The target is an SCP domain-containing protein from Bacteroidota, possibly a single domain of a longer chain. Its site is an exposed strand edge flanked by helices and loops, where a 75-residue minibinder lies.

Target sequence: MSADILRLVNQHRRSIGLRPLEANSYMSSVALEHSRDMLSGRTPFGHDGFRNRVDRIRKKLGPVSLAGENVASGPMSAREVVDGWLHSPGHRRNIEGDFRYTGIGLAFGRDGNIFFTQIFAK

Starting binder: MPPRFGPYAVVWDLRTDRVYFRFPTEDPDADILVVIPAEDYDALEAEVNAAEPDGDGFAEIRFKDLTVRFRKDPR

Predicted starting complex, target first:
């Protein structure tokens, strides 16, 4: 599912003349951790810890000048979550942002709920 | 559970050390932009997390001199 989210995000970016985002495995592991934390209730649904996630990415991968984050939850397909973000002006701005790299992490609940985190960096 | 997005989108510009919060409004085509120094991030995040949505799914936060009303609960 995370590969489909990236493909759909990059399909949108290409349709408006933007460069594709490059997946980064460390960024995806950071995003996955956040999705798991939201699923377990260790952190609320949202962006608690966002600066820490960016700091860890920066320490591991080198300088970061711009970072963004989108989250979602629900029993959604890759198409549904990307369409939902694109219909939200703030989330759409992140998908269309001047970033180079991205990481996507999903945590699956037993009830069919899913927590989604996408992190963007330049 | 109904789908949830957000409840806002966040960007950190590390060159200026500013964090940009984009909150959804009643207008699906518009958001409210709040820009803060990164040092204020935890305080604003705590206000957002604590804000309880009303019967229409909207929450309100007060941060310094700003009041922001945003859609927190999609119903």
């Amino acid at each position: 599912m995370s590969a489909d989210i990236l493909r759909l995000v990059n399909q949108h970016r290409r349709s408006i003349g933007l460069r594709p985002l490059e997946a980064n495995s460390y960024m995806s592991s950071v995003a996955l951790e956040h999705s798991r934390d939201m699923l377990s209730g260790r952190t609320p649904f949202g962006h608690d810890g966002f600066r820490n996630r960016v700091d860890r990415i920066r320490k591991k991968l080198g300088p970061v000048s711009l970072a963004g984050e989108n989250v979602a939850s629900g029993p959604m397909s890759a198409r549904e979550v990307v369409d939902g973000w694109l219909h939200s002006p703030g989330h759409r701005r992140n998908i269309e942002g001047d970033f180079r790299y991205t990481g996507i992490g999903l945590a699956f609940g037993r009830d069919g709920n899913i927590f989604f985190t996408q992190i963007f960096a330049k | 559970m109904p789908p949830r997005f957000g409840p806002y989108a966040v960007v950190w510009d590390l060159r200026t050390d500013r964090v940009y919060f984009r909150f959804p409004t009643e207008d699906p085509d518009a958001d409210i932009l709040v820009v803060i120094p990164a040092e204020d991030y935890d305080a604003l995040e705590a206000e957002v997390n604590a804000a309880e949505p009303d019967g229409d799914g909207f929450a309100e936060i007060r941060f310094k001199d700003l009041t922001v009303r945003f859609r927190k609960d999609p119903r």

The binder's backbone, between Arg4 and Leu14, pairs with the target's at Ser73, Val71, Glu69, Ala67 and Ser65, while a binder helix faces target residues His47 to Arg51. Every structure and binding effect here, however plausible, is computed and not measured. Each mutant is compared with the working design, at first the starting binder.

Binder Arg4 lies against target Phe45 and hydrogen-bonds to Ser73, while binder Tyr41 touches Phe50 and Arg51 and bonds to the His47 backbone. Does changing Arg4 to Tyr and Tyr41 to Phe raise, lower or preserve binding?

Prediction: It preserves it. Tyr4 keeps Phe45 and the backbone bond to Ser73, but loses the side-chain bond. Phe41, lacking a hydroxyl, rests against His47 instead of bonding to it. The lost bonds may matter little. Neither change is kept.

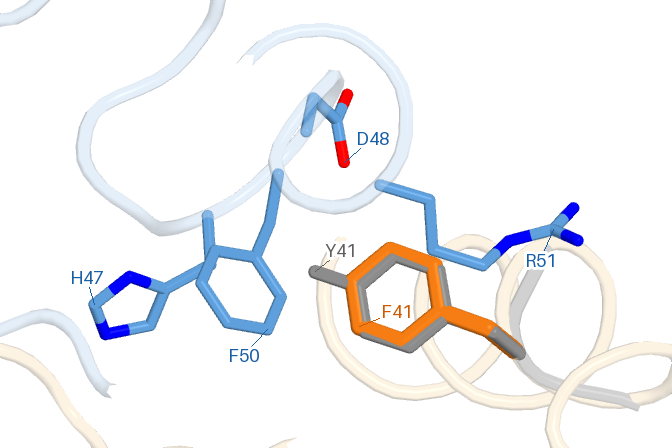
Tyr41 to Phe near target His47, Phe50 and Arg51, with the old side chain gray, the new one orange and target residues blue. Here and below, any dashes link polar atoms that lie close in one sampled model; a bond that most other predictions lack is treated as absent in the text.

Binder Pro24, on the second strand, has no lasting target contact, and Tyr41 sits by His47, Phe50 and Arg51. Imagine changing Pro24 to Gln and Tyr41 to Phe. How would affinity compare?

Prediction: Higher affinity. Gln24 hydrogen-bonds to target Ser88, Phe41 nestles against the same neighbors, and binder Glu45 takes over the bond to the His47 backbone. The added polar link may help, though neither change is tested alone. Both enter the working design.

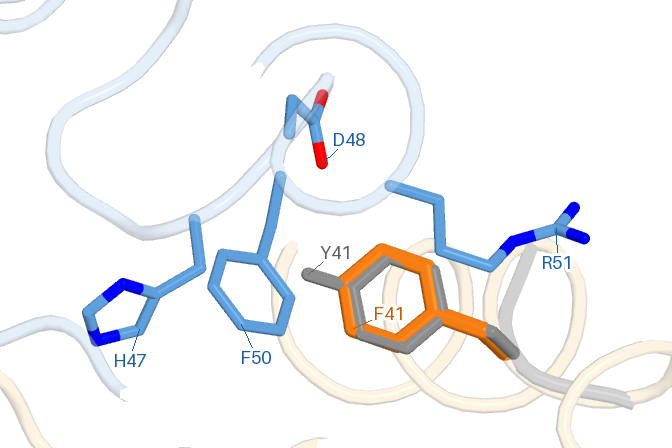
Tyr41 to Phe beside target His47, Asp48, Phe50 and Arg51.

Binder Asp13 touches target Leu66, and Leu14, just past the first strand, fits among Val54, Arg58, Val64, Ser65 and Leu66. Would changing Asp13 to Tyr and Leu14 to Trp make the binder better?

Prediction: Probably not; it looks far worse. Tyr13 still touches Leu66, but Trp14 retains only Arg58 and Ser65, and binder Arg15 loses Ser65. The indole is probably too bulky for the largely hydrophobic hollow that leucine fills, though Tyr13 may share the blame.

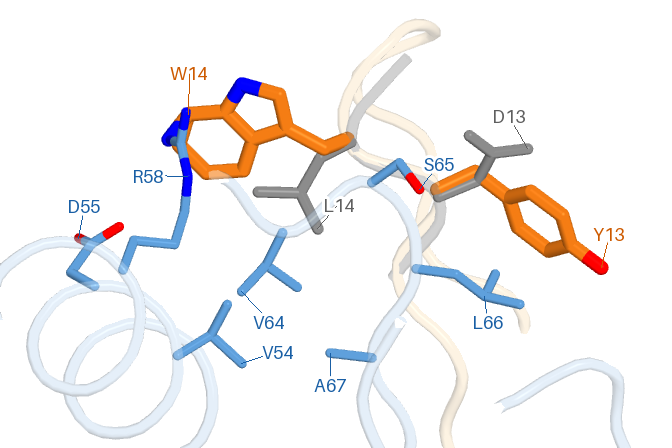
Leu14 to Trp and Asp13 to Tyr near target Val54, Arg58, Val64, Ser65 and Leu66.

Binder Val11, on the first strand, contacts target Leu66, while Glu39, in the helix, only grazes Arg51. Would changing Val11 to Ala and Glu39 to Ala be worthwhile?

Prediction: Not especially; binding barely changes. Both alanines only brush the target, and binder Asp13 also slips off Leu66. Those contacts with Leu66 seem dispensable. The working design stays as it is.

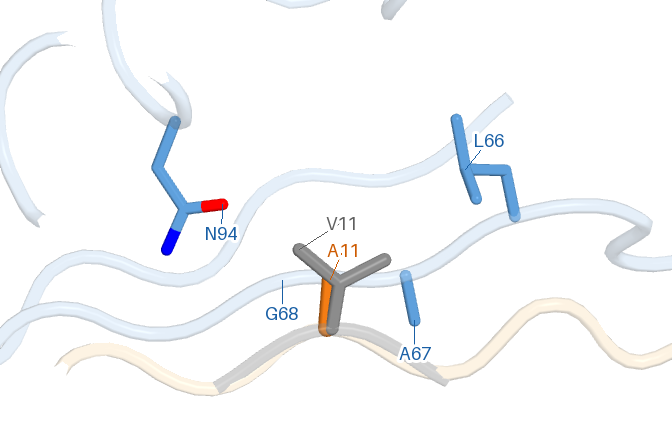
Val11 to Ala near target Leu66, Ala67, Gly68 and Asn94.

In the binder's opening loop, Pro3 touches target Met76, and Phe5 sits among Ala72, Met76, Val81, Gly84 and Trp85. Is the binder worse after changing Pro3 to Arg and Phe5 to Tyr?

Prediction: No, it binds about the same. Arg3 keeps Met76 and adds a salt bridge to Glu80, while Tyr5 loses Val81 and Trp85. A hydroxyl may suit this greasy pocket poorly, offsetting the new charge pair. The mutant is set aside.

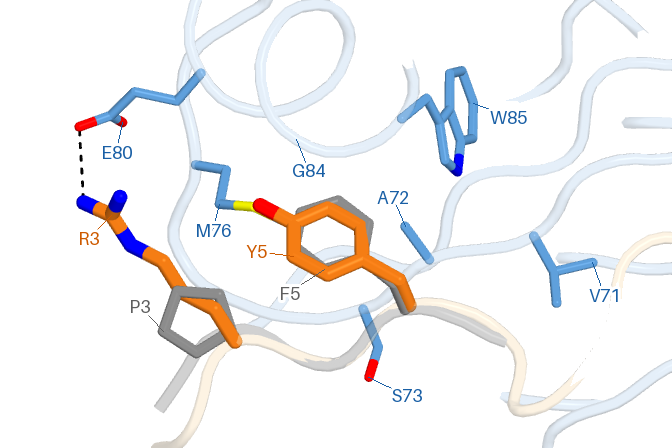
Phe5 to Tyr and Pro3 to Arg near target Ala72, Met76, Glu80, Gly84 and Trp85.

Binder Pro3 rests on target Met76, and Tyr8, on the first strand, meets His47 through both its ring and its backbone. Is it true that changing Pro3 to Val and Tyr8 to Phe would impair recognition?

Prediction: Not true; recognition stays steady. Both replacements keep those contacts, suggesting that neither the proline ring nor the tyrosine hydroxyl is essential. Binder Met1 picks up Pro75, Asp111 and Gly112 without evident benefit. Neither change is adopted.

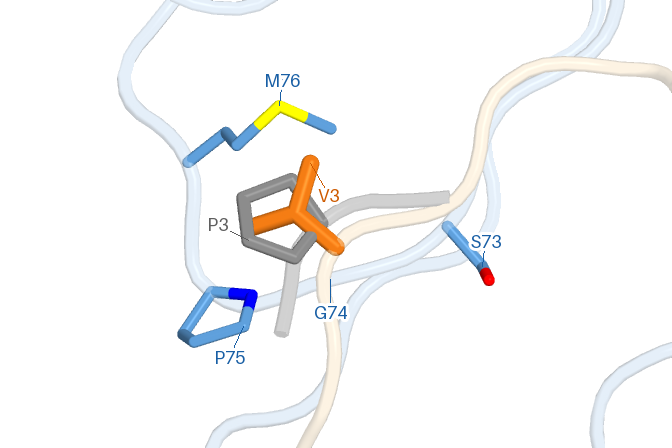
Pro3 to Val beside target Ser73, Gly74, Pro75 and Met76.

Binder Pro28, in a loop, skims target His87 and Pro89, while Phe41 contacts His47, Phe50 and Arg51. Does changing Pro28 to His and Phe41 to Trp raise, lower or preserve binding?

Prediction: It preserves it. His28 remains peripheral. Trp41 holds Phe50 and Arg51 but loses His47, as does binder Glu45, and binder Trp12 leaves Phe50. A larger ring seems tolerated without adding anything, so the working design stands.

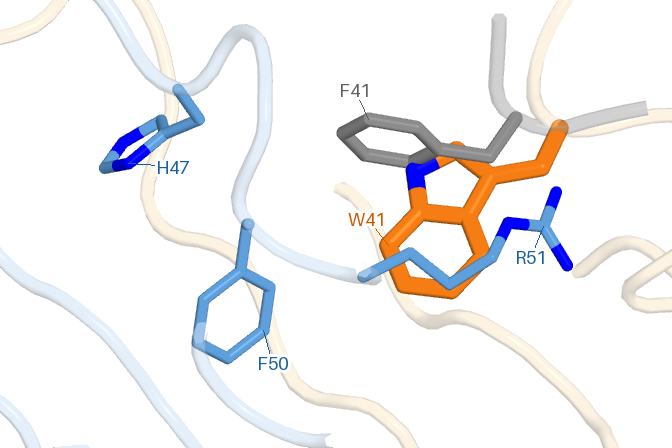
Phe41 to Trp near target His47, Phe50 and Arg51.

Binder Arg4 leans on target Phe45 and pairs with the Ser73 backbone, while Phe41 covers His47, Phe50 and Arg51. Imagine changing Arg4 to Phe and Phe41 to His. How would affinity compare?

Prediction: Lower affinity. Phe4 keeps the old contacts, and His41 hydrogen-bonds to Arg51 but leaves His47. Binder Gly6 loses its backbone pairing with Val71, and Gln24 its bond to Ser88. A smaller, more polar ring may cover this patch less well, but the two changes cannot be separated.

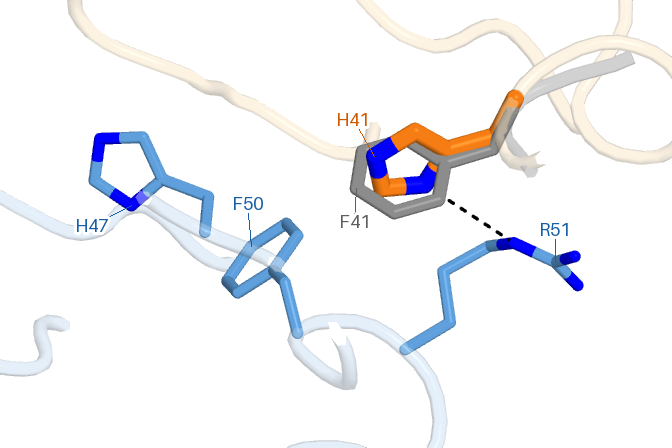
Phe41 to His near target His47, Phe50 and Arg51.

Binder Tyr8 meets target His47, and its small neighbor Ala9 tucks against Gly90 and His91. Would changing Tyr8 to His and Ala9 to His make the binder better?

Prediction: Probably not; it looks worse. His8 keeps His47, and His9 adds contact with Asn94 and a bond to the Gly90 backbone. However, binder Gln24 loses Ser88, Asp31 loses Pro89, and Glu45 loses its bond to the Asp48 backbone. Extra bulk at position 9 may nudge the binder off these contacts.

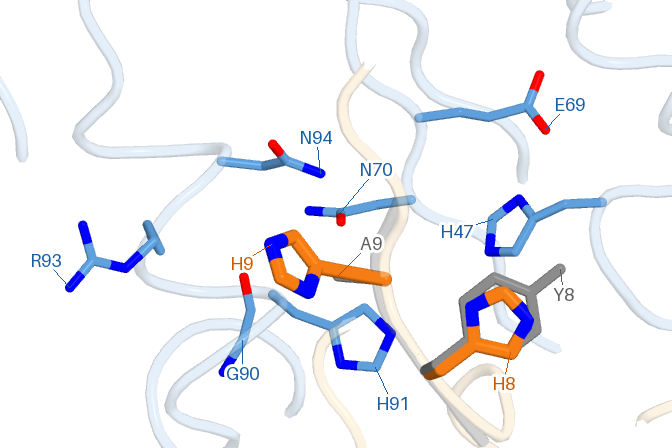
Ala9 to His and Tyr8 to His near target His47, Gly90, His91 and Asn94.

Binder Arg4 contacts target Phe45 and Ser73, and Asp42, in the helix, forms a salt bridge with Arg51. Would changing Arg4 to Lys and Asp42 to Ser be worthwhile?

Prediction: Not especially; binding barely changes. Lys4 reproduces the arginine's contacts, while Ser42 scarcely reaches Arg51. The salt bridge appears to contribute little, as is common where water competes for the charges. Neither change is kept.

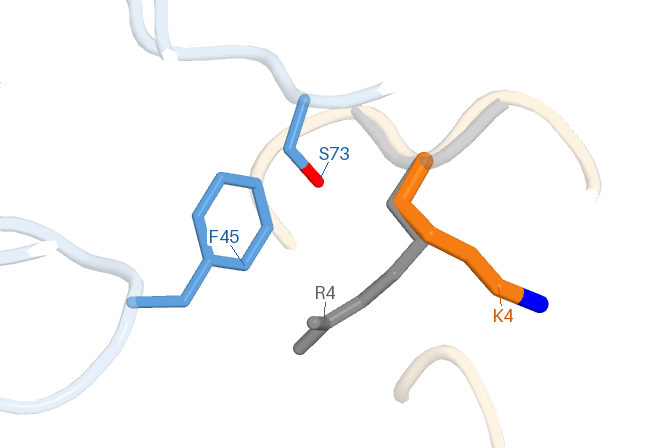
Arg4 to Lys beside target Phe45 and Ser73.

Binder Met1 touches target Asn113, while Glu45 lies against His47 and the like-charged Asp48, bonding to both backbones. Is the binder worse after changing Met1 to Phe and Glu45 to Leu?

Prediction: No, it binds about the same. Phe1 adds Pro75 and Asp111. Leu45 still touches His47 and Asp48 but gives up the hydrogen bonds, a loss perhaps balanced by removing the charge repulsion. The working design is unchanged.

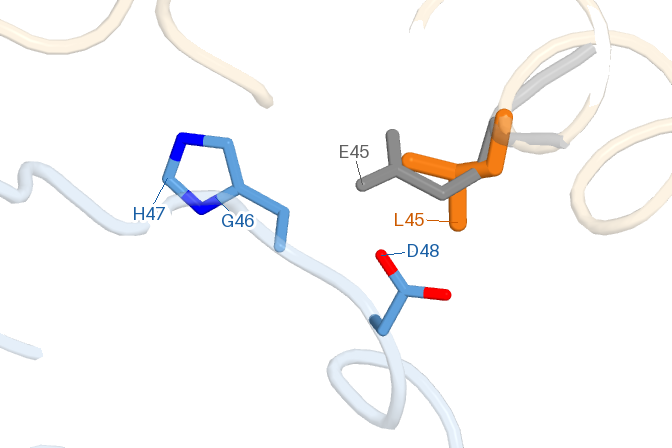
Glu45 to Leu beside target Gly46, His47 and Asp48.

Binder Pro3 contacts target Met76, and Tyr8 lays its ring on His47 while bonding to it through the backbone. Is it true that changing Pro3 to Asp and Tyr8 to Val would impair recognition?

Prediction: Not true; recognition would improve. Asp3 keeps Met76. Val8 gives up the ring contact, but its backbone now bonds to His91 as well as His47, and binder Gly6 also bonds to His91. A compact, strand-favoring valine may let the backbone settle better, though Asp3 could contribute. Both changes join the working design.

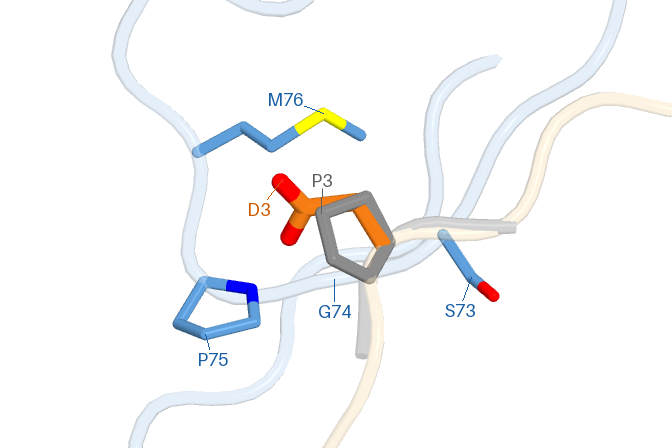
Pro3 to Asp beside target Ser73, Gly74, Pro75 and Met76.

Binder Arg4 contacts target Phe45 and Ser73, and Ala38, in the helix, bonds to Arg51 through its backbone. Does changing Arg4 to Glu and Ala38 to Asn raise, lower or preserve binding?

Prediction: It lowers it. Glu4 keeps the old contacts and Asn38 even adds a hydrogen bond to Arg51, so the contacts do not explain the decline. An acid next to binder Asp3 may be unfavorable, but that is conjecture.

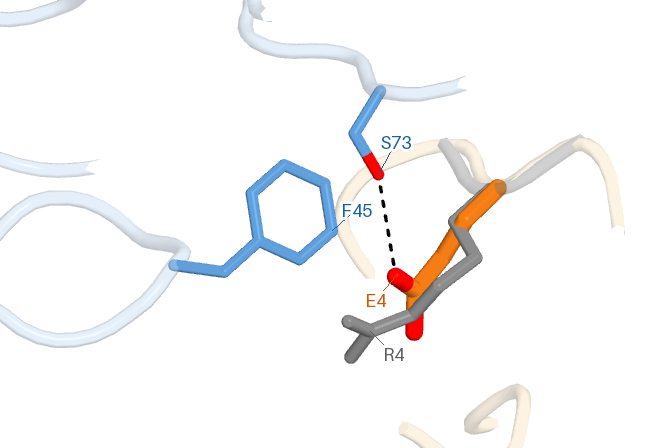
Arg4 to Glu beside target Phe45 and Ser73.

Binder Gln24 bonds to target Ser88, while Asp31, on the third strand, touches Pro89, bonds to the Gly90 backbone and forms a salt bridge with Arg93. Imagine changing Gln24 to Thr and Asp31 to Tyr. How would affinity compare?

Prediction: Comparable affinity. The shorter Thr24 loses the Ser88 bond. Tyr31 spreads over Pro89, Gly90 and Arg93, hydrogen-bonding to the last, and binder Arg22 gains bonds to Gly90 and Asn94. Gains and losses may cancel, and the mutant is not adopted.

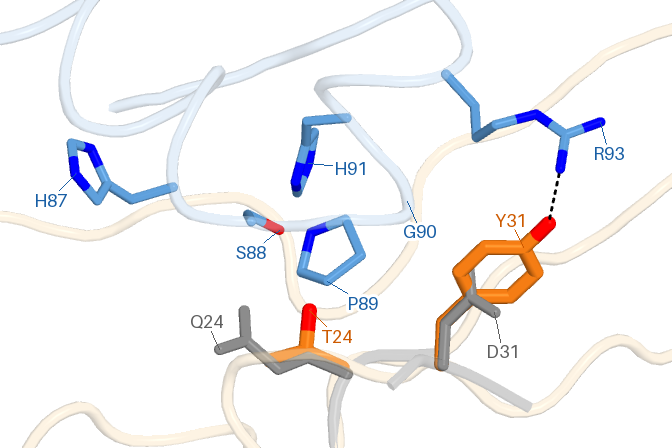
Asp31 to Tyr and Gln24 to Thr near target Ser88, Pro89, Gly90 and Arg93.

Binder Gln24 bonds to target Ser88, and Glu45 bonds to the His47 backbone while lying against His47 and Asp48. Would changing Gln24 to Ile and Glu45 to Arg make the binder better?

Prediction: Probably not; it looks much worse. Arg45 forms a salt bridge with Asp48 but leaves His47, and Ile24 cannot bond to Ser88. Binder Val8 also loses its bond to His91, and Asp31 its bond to Gly90. Since other replacements at 24 and 45 are tolerated, the combined loosening may be responsible.

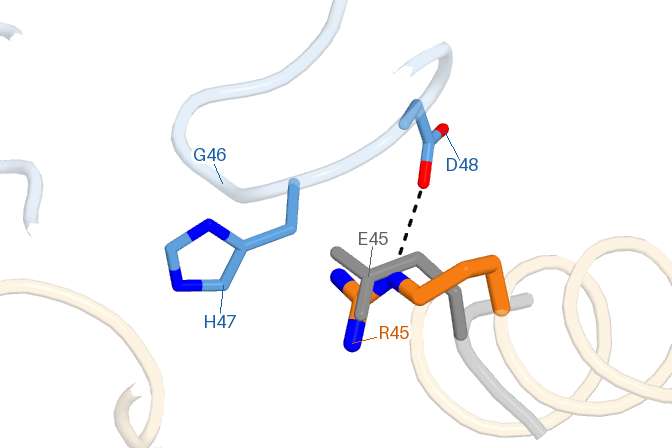
Glu45 to Arg beside target Gly46, His47 and Asp48.

Binder Gly6 pairs with the backbone of target Val71 and bonds to His91, while Phe41 contacts His47, Phe50 and Arg51. Would changing Gly6 to Gln and Phe41 to Leu be worthwhile?

Prediction: No, binding declines sharply. Gln6 reaches Phe45 and Gly46 but loses the Val71 pairing, and Leu41 retains only Arg51. Binder Val8 loses its bond to His91, and Ala38 its bond to Arg51. A side chain at 6 probably disturbs the strand pairing, while leucine covers less than a ring; either could drive the loss.

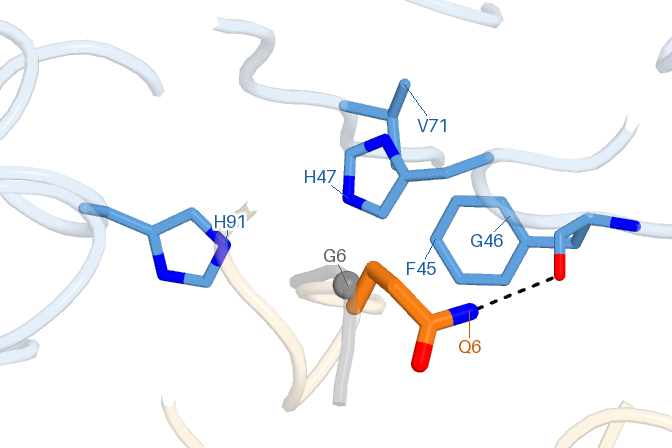
Gly6 to Gln near target Phe45, Gly46, His47, Val71 and His91.

The best design overall carries Pro3 to Asp, Tyr8 to Val, Pro24 to Gln and Tyr41 to Phe. It is predicted to bind far better than the starting binder, with a confidently modelled interface.

Final binder: MPDRFGPVAVVWDLRTDRVYFRFQTEDPDADILVVIPAEDFDALEAEVNAAEPDGDGFAEIRFKDLTVRFRKDPR

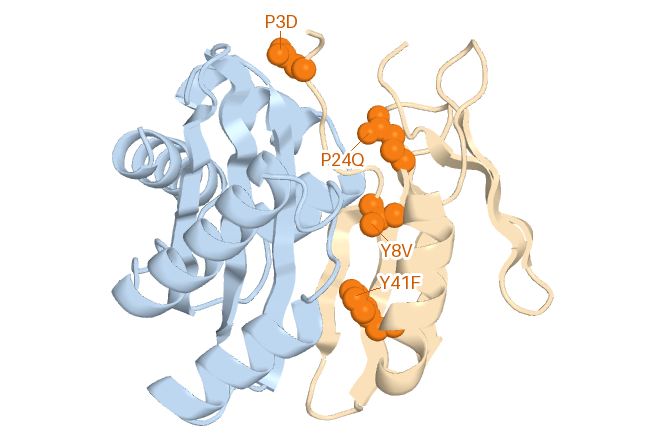
The final complex, with the target pale blue, the binder pale orange and side chains that differ from the start as orange spheres.

What does this target want from a binder? The predictions favor unbroken backbone pairing along its strand from Ser65 to Ser73, with glycine at binder position 6 and compact residues at 8 and 9 near target His47 and His91. Hydrophobic binder side chains line that pairing: Phe5 by Val81 and Trp85, Val10 and Trp12 (both never varied) by Phe50, and Leu14 by Val54 and Leu66. On the flanks, the predictions favor phenylalanine at 41 and glutamine at 24, within reach of Ser88. Binder positions 3, 11 and 42 look permissive.

With the caution that every change comes paired with another, the predictions argue against extra bulk at 6, 9 or 14, histidine or leucine at 41, and glutamate at 4. They also give no reason to chase salt bridges at the rim, especially at the cost of hydrogen bonds involving either chain's backbone.